Student: An arginine in the site of this histidine phosphatase family protein meets the binder through both salt bridges and a backbone hydrogen bond. The binder is an 82-residue minibinder.

Target sequence: MKNLLLMRHAKSSFKEGEMPDFERPLSKRGEKDAPRMGKLLKDKNLVPDLILSSTAVRASRTAELVAEKCGYKGEIVYIQSLYLGEPEAYLEALRDLKDEDDRLQTVLVIGHNPGLESLLQLLTDHLDCLPTSAIAYLKVPVRSWSALTPQIIAGLENLWRPRDLK

Starting design: QSPSFLAKDIKKAVMIVEDEQDDNPNPHKLISRQTFINIIKRNFSPEELEKIDKDISFLLSLLGEDPFSPREVYDLYKELKQ

The predicted pose of the binder on its target:
């Protein structure tokens, strides 16, 4: 049984001028919410063994803030295909993990809607929305990440939103 | 050959709409056609709009009536690119 944490990047700023979408930074609210979600993971004893993130600026910044606040000590693995990725891009990234001796028990993935929300709904059959900064906590019934398929039915253990925290 | 739709640009358009609707209290994030179009117009350059305007208008015409979720646009796009 593996722990999968799916997180949508924190709230981004409005577009400014000719800035490419890929470079759009976090808003002030996003800068505040991401560390709060990192603290939540620490308090729940869900510090990831590995963090995967989209390469988009708003996702990578979210990952940095979460990692710092939850006490994650490793490198963040950036995966370009998660930017505008469909559920299969996320599944492929997880299947490609080198999970020696079952050491990657808890994996955090930071990505984008609509693909990330579609992945959540595919794996759990739940129609929950995934707002920015939200973290869905899934129990995935596999022994190895390489066994992950679209047909796996995961349990949704929790879905945390920044607006639910005080 | 690429399909008639610009696959990356449509997914990007839906992503931007969802990002702007993040504060929408509606549990299903239902929006009007006009709201969807207004968000696209203020977030895309004139050059980007020329690339997607026809495809967006076509997809929205297939959805029928308001309101709808941005995910419905994404799902329809996925069906048609096949």
């Amino acid at each position: 049984m593996k722990n999968l944490l799916l997180m949508r990047h924190a709230k981004s700023s409005f577009k400014e001028g000719e800035m490419p979408d890929f470079e759009r930074p976090l808003s002030k609210r996003g800068e505040k919410d991401a560390p709060r979600m990192g603290k939540l993971l620490k308090d729940k004893n869900l510090v990831p063994d590995l963090i995967l993130s989209s390469t988009a600026v708003r996702a990578s910044r979210t990952a940095e803030l979460v990692a710092e606040k939850c006490g994650y000590k490793g490198e963040i693995v950036y995966i370009q295909s998660l930017y505008l990725g469909e559920p299969e891009a996320y599944l492929e990234a997880l299947r490609d993990l080198k999970d020696e001796d079952d050491r990657l028990q808890t994996v955090l993935v930071i990505g984008h809607n609509p693909g990330l929300e579609s992945l959540l709904q595919l794996l759990t059959d739940h129609l929950d929305c995934l707002p920015t900064s939200a973290i869905a906590y899934l129990k995935v019934p596999v022994r190895s990440w390489s066994a992950l398929t679209p047909q796996i039915i995961a349990g949704l253990e929790n879905l945390w939103r920044p607006r639910d925290l005080k | 050959q690429s399909p008639s739709f610009l696959a990356k640009d449509i997914k990007k358009a839906v992503m931007i709409v969802e990002d702007e609707q993040d504060d929408n209290p509606n549990p299903h994030k239902l929006i009007s056609r006009q709201t969807f179009i207004n968000i696209i117009k203020r977030n895309f350059s004139p050059e980007e709009l020329e690339k997607i305007d026809k495809d967006i208008s076509f997809l929205l015409s297939l959805l029928g009536e308001d309101p709808f979720s941005p995910r419905e646009v994404y799902d329809l796009y996925k069906e048609l690119k096949q």

What surrounds that arginine?

Tutor: It is the target's Arg8, which pairs with the binder's Asp19 and Asp22. The binder's first helix also lies against target Leu84, His112 and Pro114, while its fourth helix reaches target Pro114 and Gln121. All structures and binding changes here come from a computational model, not from measurement.

Student: The first candidate combines Met15Phe and Asp22Asn in the binder. How does it fare?

Tutor: The pair is predicted to be damaging. Binder Met15, in the first helix, rests against target Tyr83, Leu84 and His112, while Asp22, in the following loop, engages target Arg8 and Thr132. The candidate has no reliable placement. A rigid ring may fit poorly, and asparagine gives up the negative charge, but the effects can't be separated.

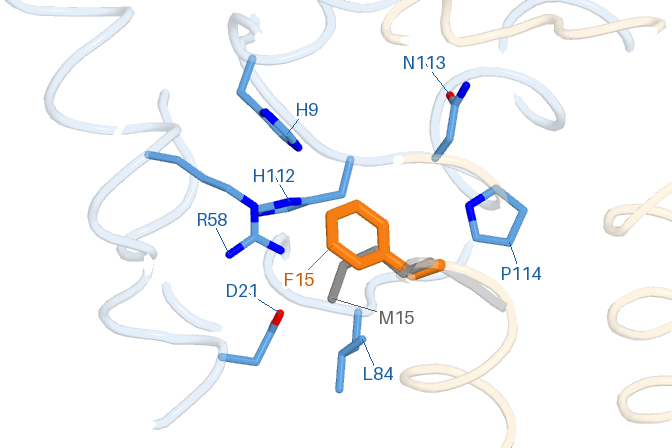
Met15Phe is laid onto the earlier pose, with the old side chain gray, the new one orange and target residues, including Leu84 and His112, blue. These views use one predicted model apiece and draw its polar contacts as dashes; the text goes by what most predictions agree on, which may be fewer bonds.

Student: What about Lys12Leu?

Tutor: Predicted affinity is higher, making this the best design so far. Both side chains lie against target Asp21 and Leu84 from the first helix. Leucine probably offers Leu84 a better nonpolar partner, although binder Val14 loses touch with target Pro114.

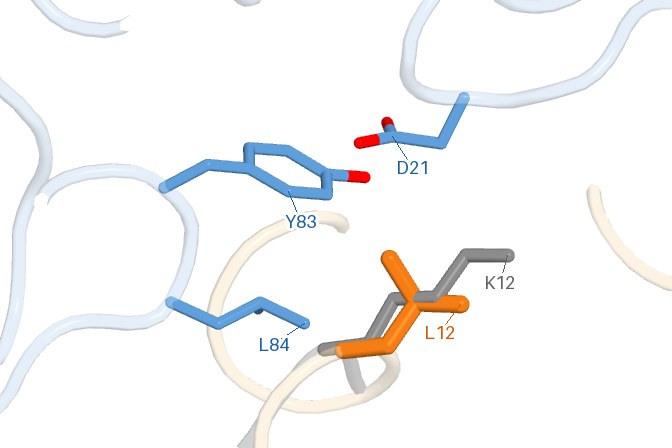
Lys12Leu is shown beside target Asp21, Tyr83 and Leu84.

Student: From there, what do Leu12Thr and Asp19Val do?

Tutor: They are expected to hurt badly. Threonine shortens the side chain facing target Leu84, and valine removes the first-helix carboxylate that pairs with target Arg8, Arg24 and Arg58. No dependable pose emerges. Leaving those arginines without a countercharge is a plausible cause, though either change could contribute.

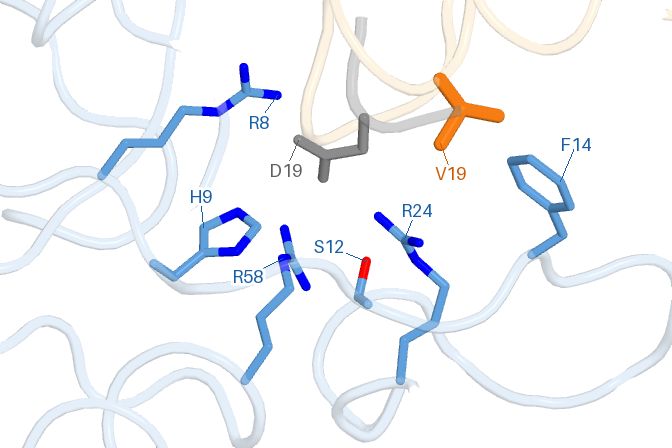
Asp19Val appears with target Arg8, Arg24 and Arg58.

Student: And Pro27Glu?

Tutor: The modelled interaction gets weaker, so proline stays. In this binder loop it sits against target Cys129, which glutamate only grazes. Farther away, binder Tyr74 leaves target Pro114, and binder Arg71 trades a hydrogen bond to target Ser118 for contact with Pro114. Proline's stiffness may help position the binder.

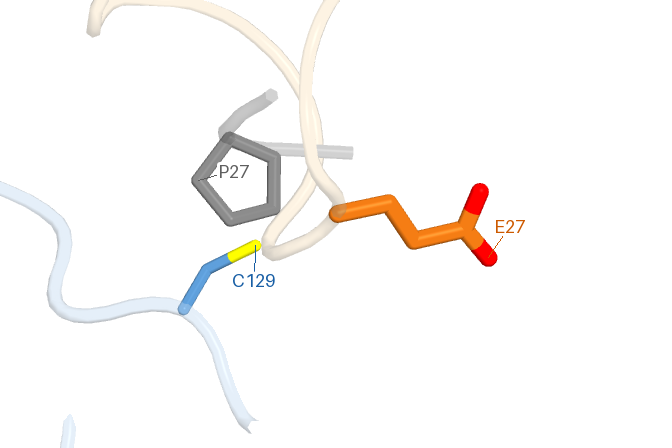
Pro27Glu is shown near target Cys129, with the old binder laid onto the new pose.

Student: What happens with Arg42Glu, in the second helix?

Tutor: Predicted affinity is far lower. Binder Arg42 has no lasting contact with the target, and the candidate cannot be placed with confidence, so contacts don't explain this. Reversing the charge might disturb the binder's own fold or its overall electrostatics.

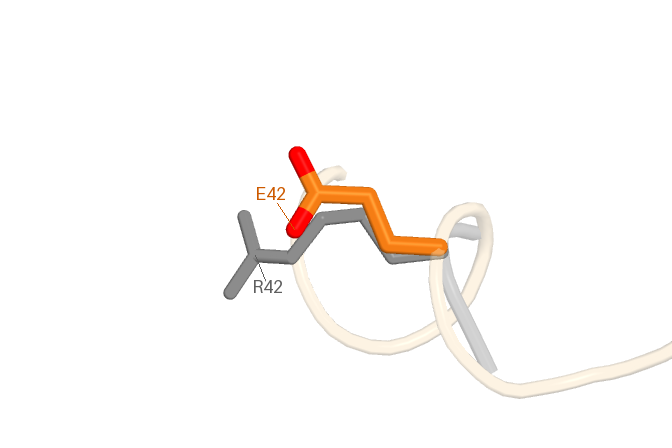
Arg42Glu is shown with no target residue close enough to draw.

Student: How about Lys78Arg, in the fourth helix?

Tutor: That is predicted to be highly advantageous, and it joins Leu12 in the best design so far. The lysine hardly reaches target Glu86. Arginine forms salt bridges with target Glu86 and Glu88 and leans on Pro87, probably because its longer reach and broad charged tip can span this acidic patch. The binder's first helix gains contacts too, including Val14 with target Pro114.

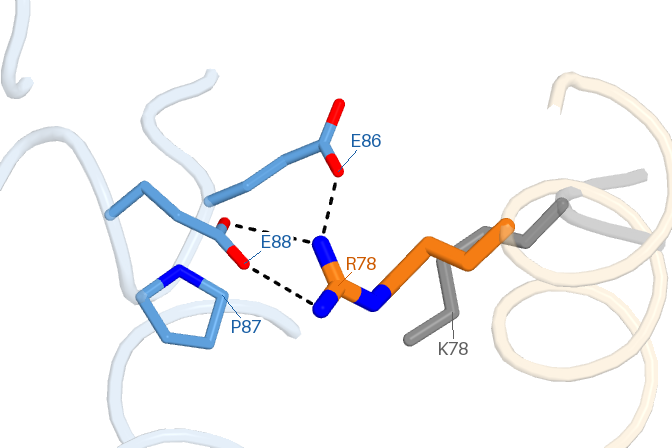
Lys78Arg appears beside target Glu86, Pro87 and Glu88.

Student: Suppose Met15Gln comes together with Pro27Glu?

Tutor: The modelled interaction gets much weaker. Glutamine still touches target Leu84 and His112 but loses Tyr83, and it brings a polar amide to a spot that held a nonpolar side chain. Binder position 27 only brushes target Cys129 before and after. This candidate alone cannot divide the blame.

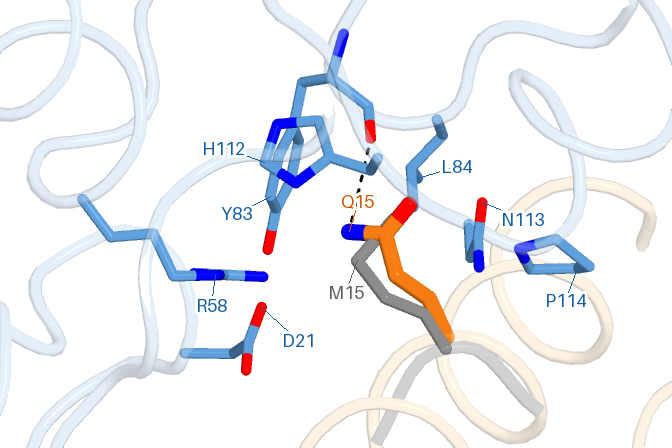
Met15Gln is shown among target Tyr83, Leu84 and His112.

Student: What does Leu12Val do?

Tutor: It is expected to hurt a great deal. Valine meets target Asp21 and Leu84 just as leucine does, so the local contacts don't account for the loss. Elsewhere, binder Tyr74 and Arg78 lose target Gly115 and Pro87, respectively. Valine is shorter and less suited to a helix, which may alter how the binder sits.

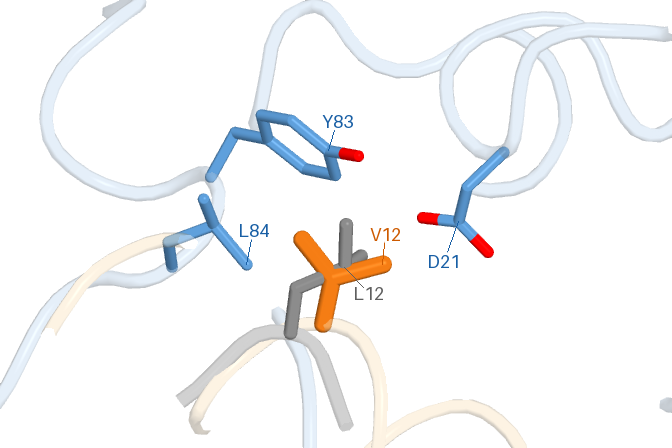
Leu12Val appears with target Asp21, Tyr83 and Leu84.

Student: And Met15Gln by itself?

Tutor: Alone, it is predicted to be severely damaging. Glutamine replaces methionine's nonpolar contacts with hydrogen bonds to target Arg58 and His112, while binder Asp19 loses its salt bridge to that arginine. A buried amide must shed water, and the new bonds apparently don't repay that cost and the lost contacts.

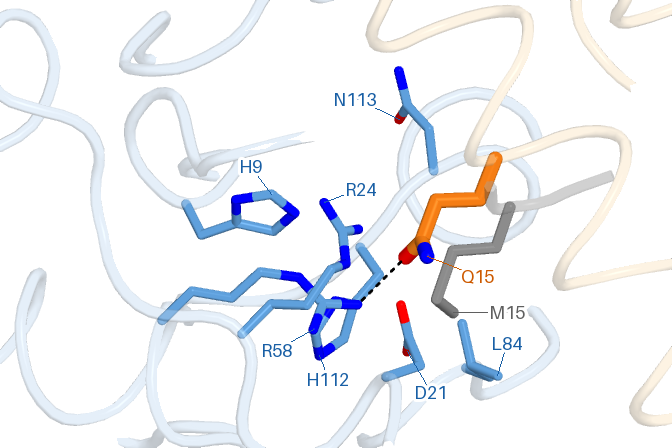
Met15Gln is shown with target Arg58, Leu84 and His112.

Student: What if Met15Gln is paired with Tyr74Phe?

Tutor: Predicted affinity is again much lower. Binder Tyr74, in the fourth helix, ordinarily lies on target Pro114 and Gly115. Here the binder shifts, neither new residue keeps a stable contact, and binder Lys11 and Leu12 come away from target Leu84. Since Met15Gln is costly alone, this says little about the tyrosine's hydroxyl.

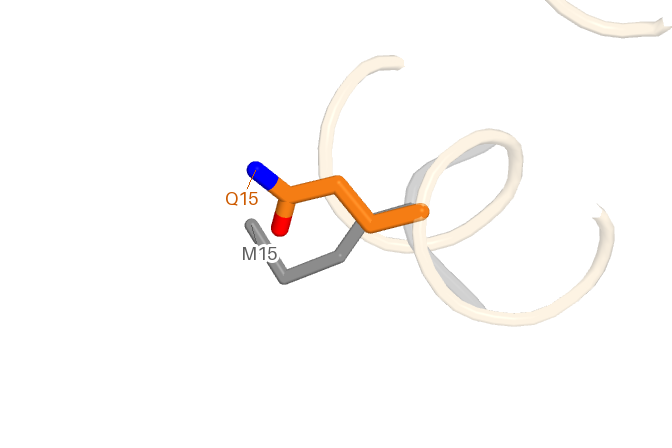
Met15Gln is shown with the old binder laid onto the new pose and no target residue within drawing range.

Student: How does Arg71Val fare?

Tutor: The modelled interaction becomes far weaker. From the fourth helix, binder Arg71 makes a salt bridge with target Glu117, touches Ser118 and hydrogen-bonds to Gln121. Valine holds none of these, and binder Lys11 also loses its hold on target Leu84, so the cause need not be local.

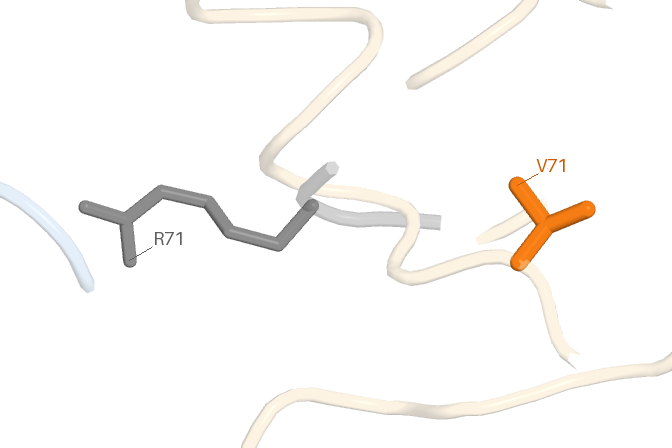
Arg71Val appears with the old binder laid onto the new pose and no target residue near enough to draw.

Student: What about Asp19Ser?

Tutor: It is predicted to be very damaging. Serine is short and neutral, so it cannot replace the salt bridges to target Arg8, Arg24 and Arg58, and no trustworthy pose results. As a lone change, it supports the inference that this arginine cluster needs a negative partner.

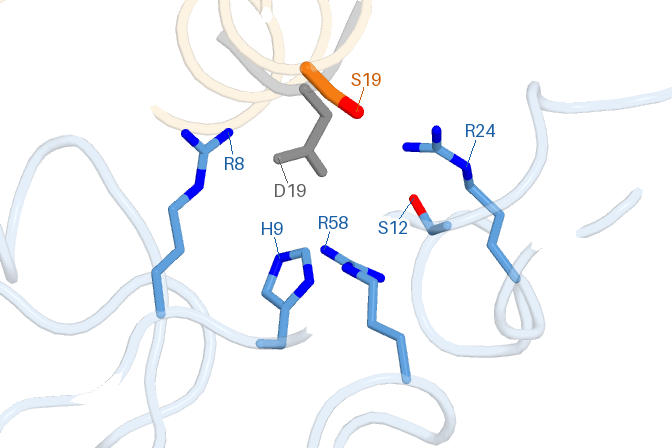
Asp19Ser is shown with target Arg8, His9, Arg24 and Arg58.

Student: And Arg71Pro?

Tutor: This is expected to hurt greatly. Proline touches target Pro114 in place of arginine's partners, while binder Tyr74 loses target Pro114 and Gly115 and hydrogen-bonds to Glu86. Proline constrains the backbone and may reshape this part of the fourth helix.

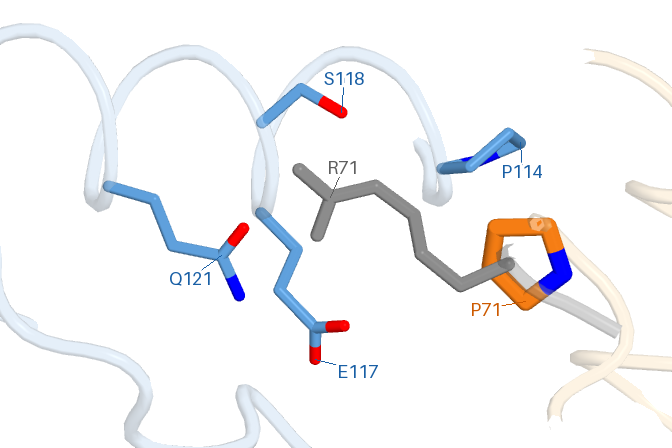
Arg71Pro appears near target Pro114, Glu117, Ser118 and Gln121.

Student: What does Arg71Ser give?

Tutor: It is predicted to be tolerated, with about the same affinity, and the best design so far keeps arginine. Serine scarcely reaches target Glu117, so arginine's contacts appear dispensable. Unlike valine and proline, it leaves the other contacts intact. Their trouble may therefore come from bulk or constraint close to the backbone.

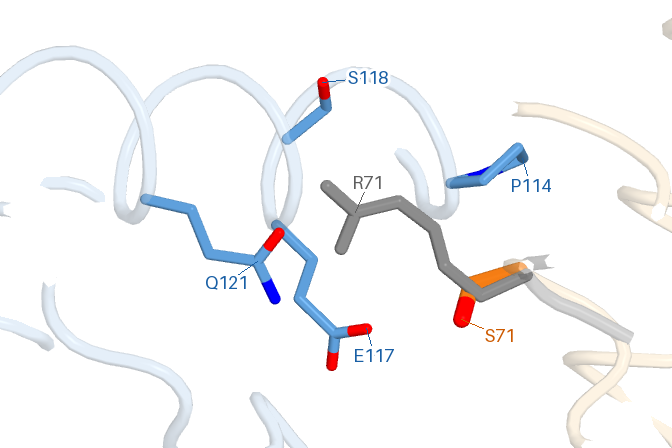
Arg71Ser appears near target Pro114, Glu117, Ser118 and Gln121.

Student: How do Glu18Met and His28Gln do together?

Tutor: They are expected to help, and both enter the best design so far. In the first helix, methionine keeps glutamate's backbone hydrogen bond to target Arg8 and its contacts with Asn113 and Pro114, while removing a negative charge near target Glu117. Binder loop position 28 only skims target Cys129 either way. Relief of repulsion is a reasonable explanation, but neither change is seen alone.

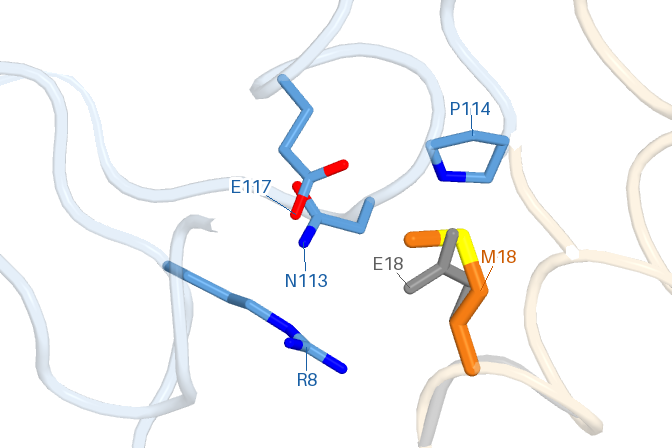
Glu18Met is shown with target Arg8, Asn113, Pro114 and Glu117.

Student: What about Lys11Thr in the binder's first helix?

Tutor: Predicted affinity is essentially unchanged, and lysine stays. It forms a salt bridge with target Glu86 and a hydrogen bond to the backbone of Leu84, whereas threonine nestles against target Leu84 and Pro114. The new contacts may roughly offset the polar ones lost.

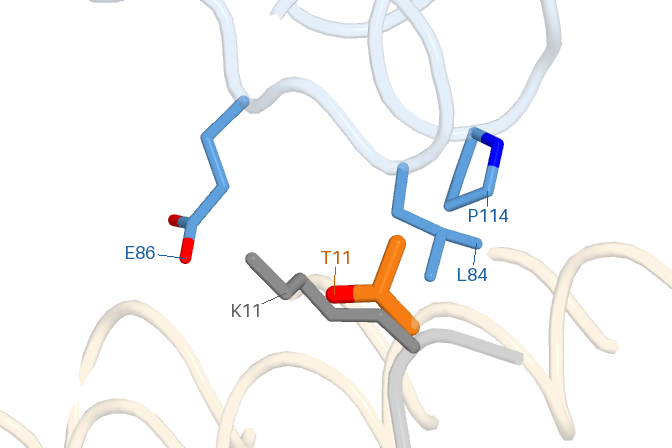
Lys11Thr appears beside target Leu84, Glu86 and Pro114.

Student: And Lys8Tyr with Arg78Tyr?

Tutor: The modelled interaction is about as strong as before, and neither is carried forward. Binder position 8, in the first helix, touches target Leu84 with either side chain. Binder Tyr78 gives up the salt bridges but lies along target Glu86, Pro87 and Glu88, hydrogen-bonding to Glu88. Broad contact may substitute for charge, though one change could be masking the other.

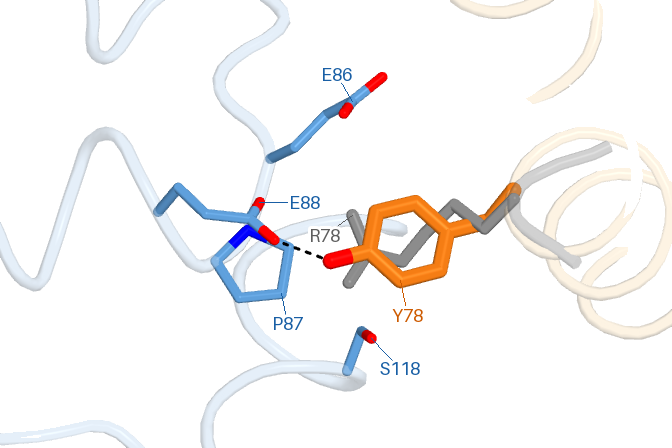
Arg78Tyr is shown with target Glu86, Pro87 and Glu88.

Student: Which design comes out best overall?

Tutor: The one carrying Lys12Leu, Glu18Met, His28Gln and Lys78Arg. Its predicted affinity is far higher than the starting design's, and its interface is modelled with confidence.

Final sequence: QSPSFLAKDIKLAVMIVMDEQDDNPNPQKLISRQTFINIIKRNFSPEELEKIDKDISFLLSLLGEDPFSPREVYDLYRELKQ

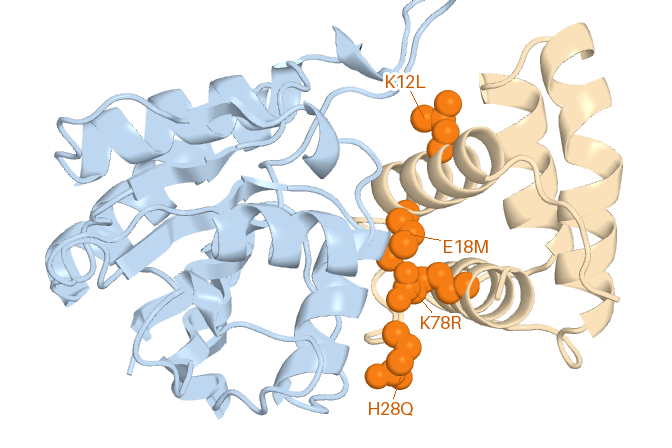
The final complex shows the target in pale blue and the binder in pale orange, with side chains that differ from the start as orange spheres.

Student: So what does this target want from a binder?

Tutor: The predictions favor a first helix that presents a carboxylate, Asp19, to target Arg8, Arg24 and Arg58, with nonpolar Leu12 and Met15 against the surface around target Leu84. On the fourth helix, they favor arginine over lysine at 78, reaching target Glu86 and Glu88, and tyrosine may also serve. An uncharged binder residue at 18, near target Glu117, and a retained Asp22 look useful, though that evidence comes from paired changes.

Binder position 11 accepts threonine and 71 accepts serine, so not every salt bridge matters equally. The predictions disfavor serine at 19, glutamine at 15, valine at 12, valine or proline at 71, and glutamate at 27 or 42.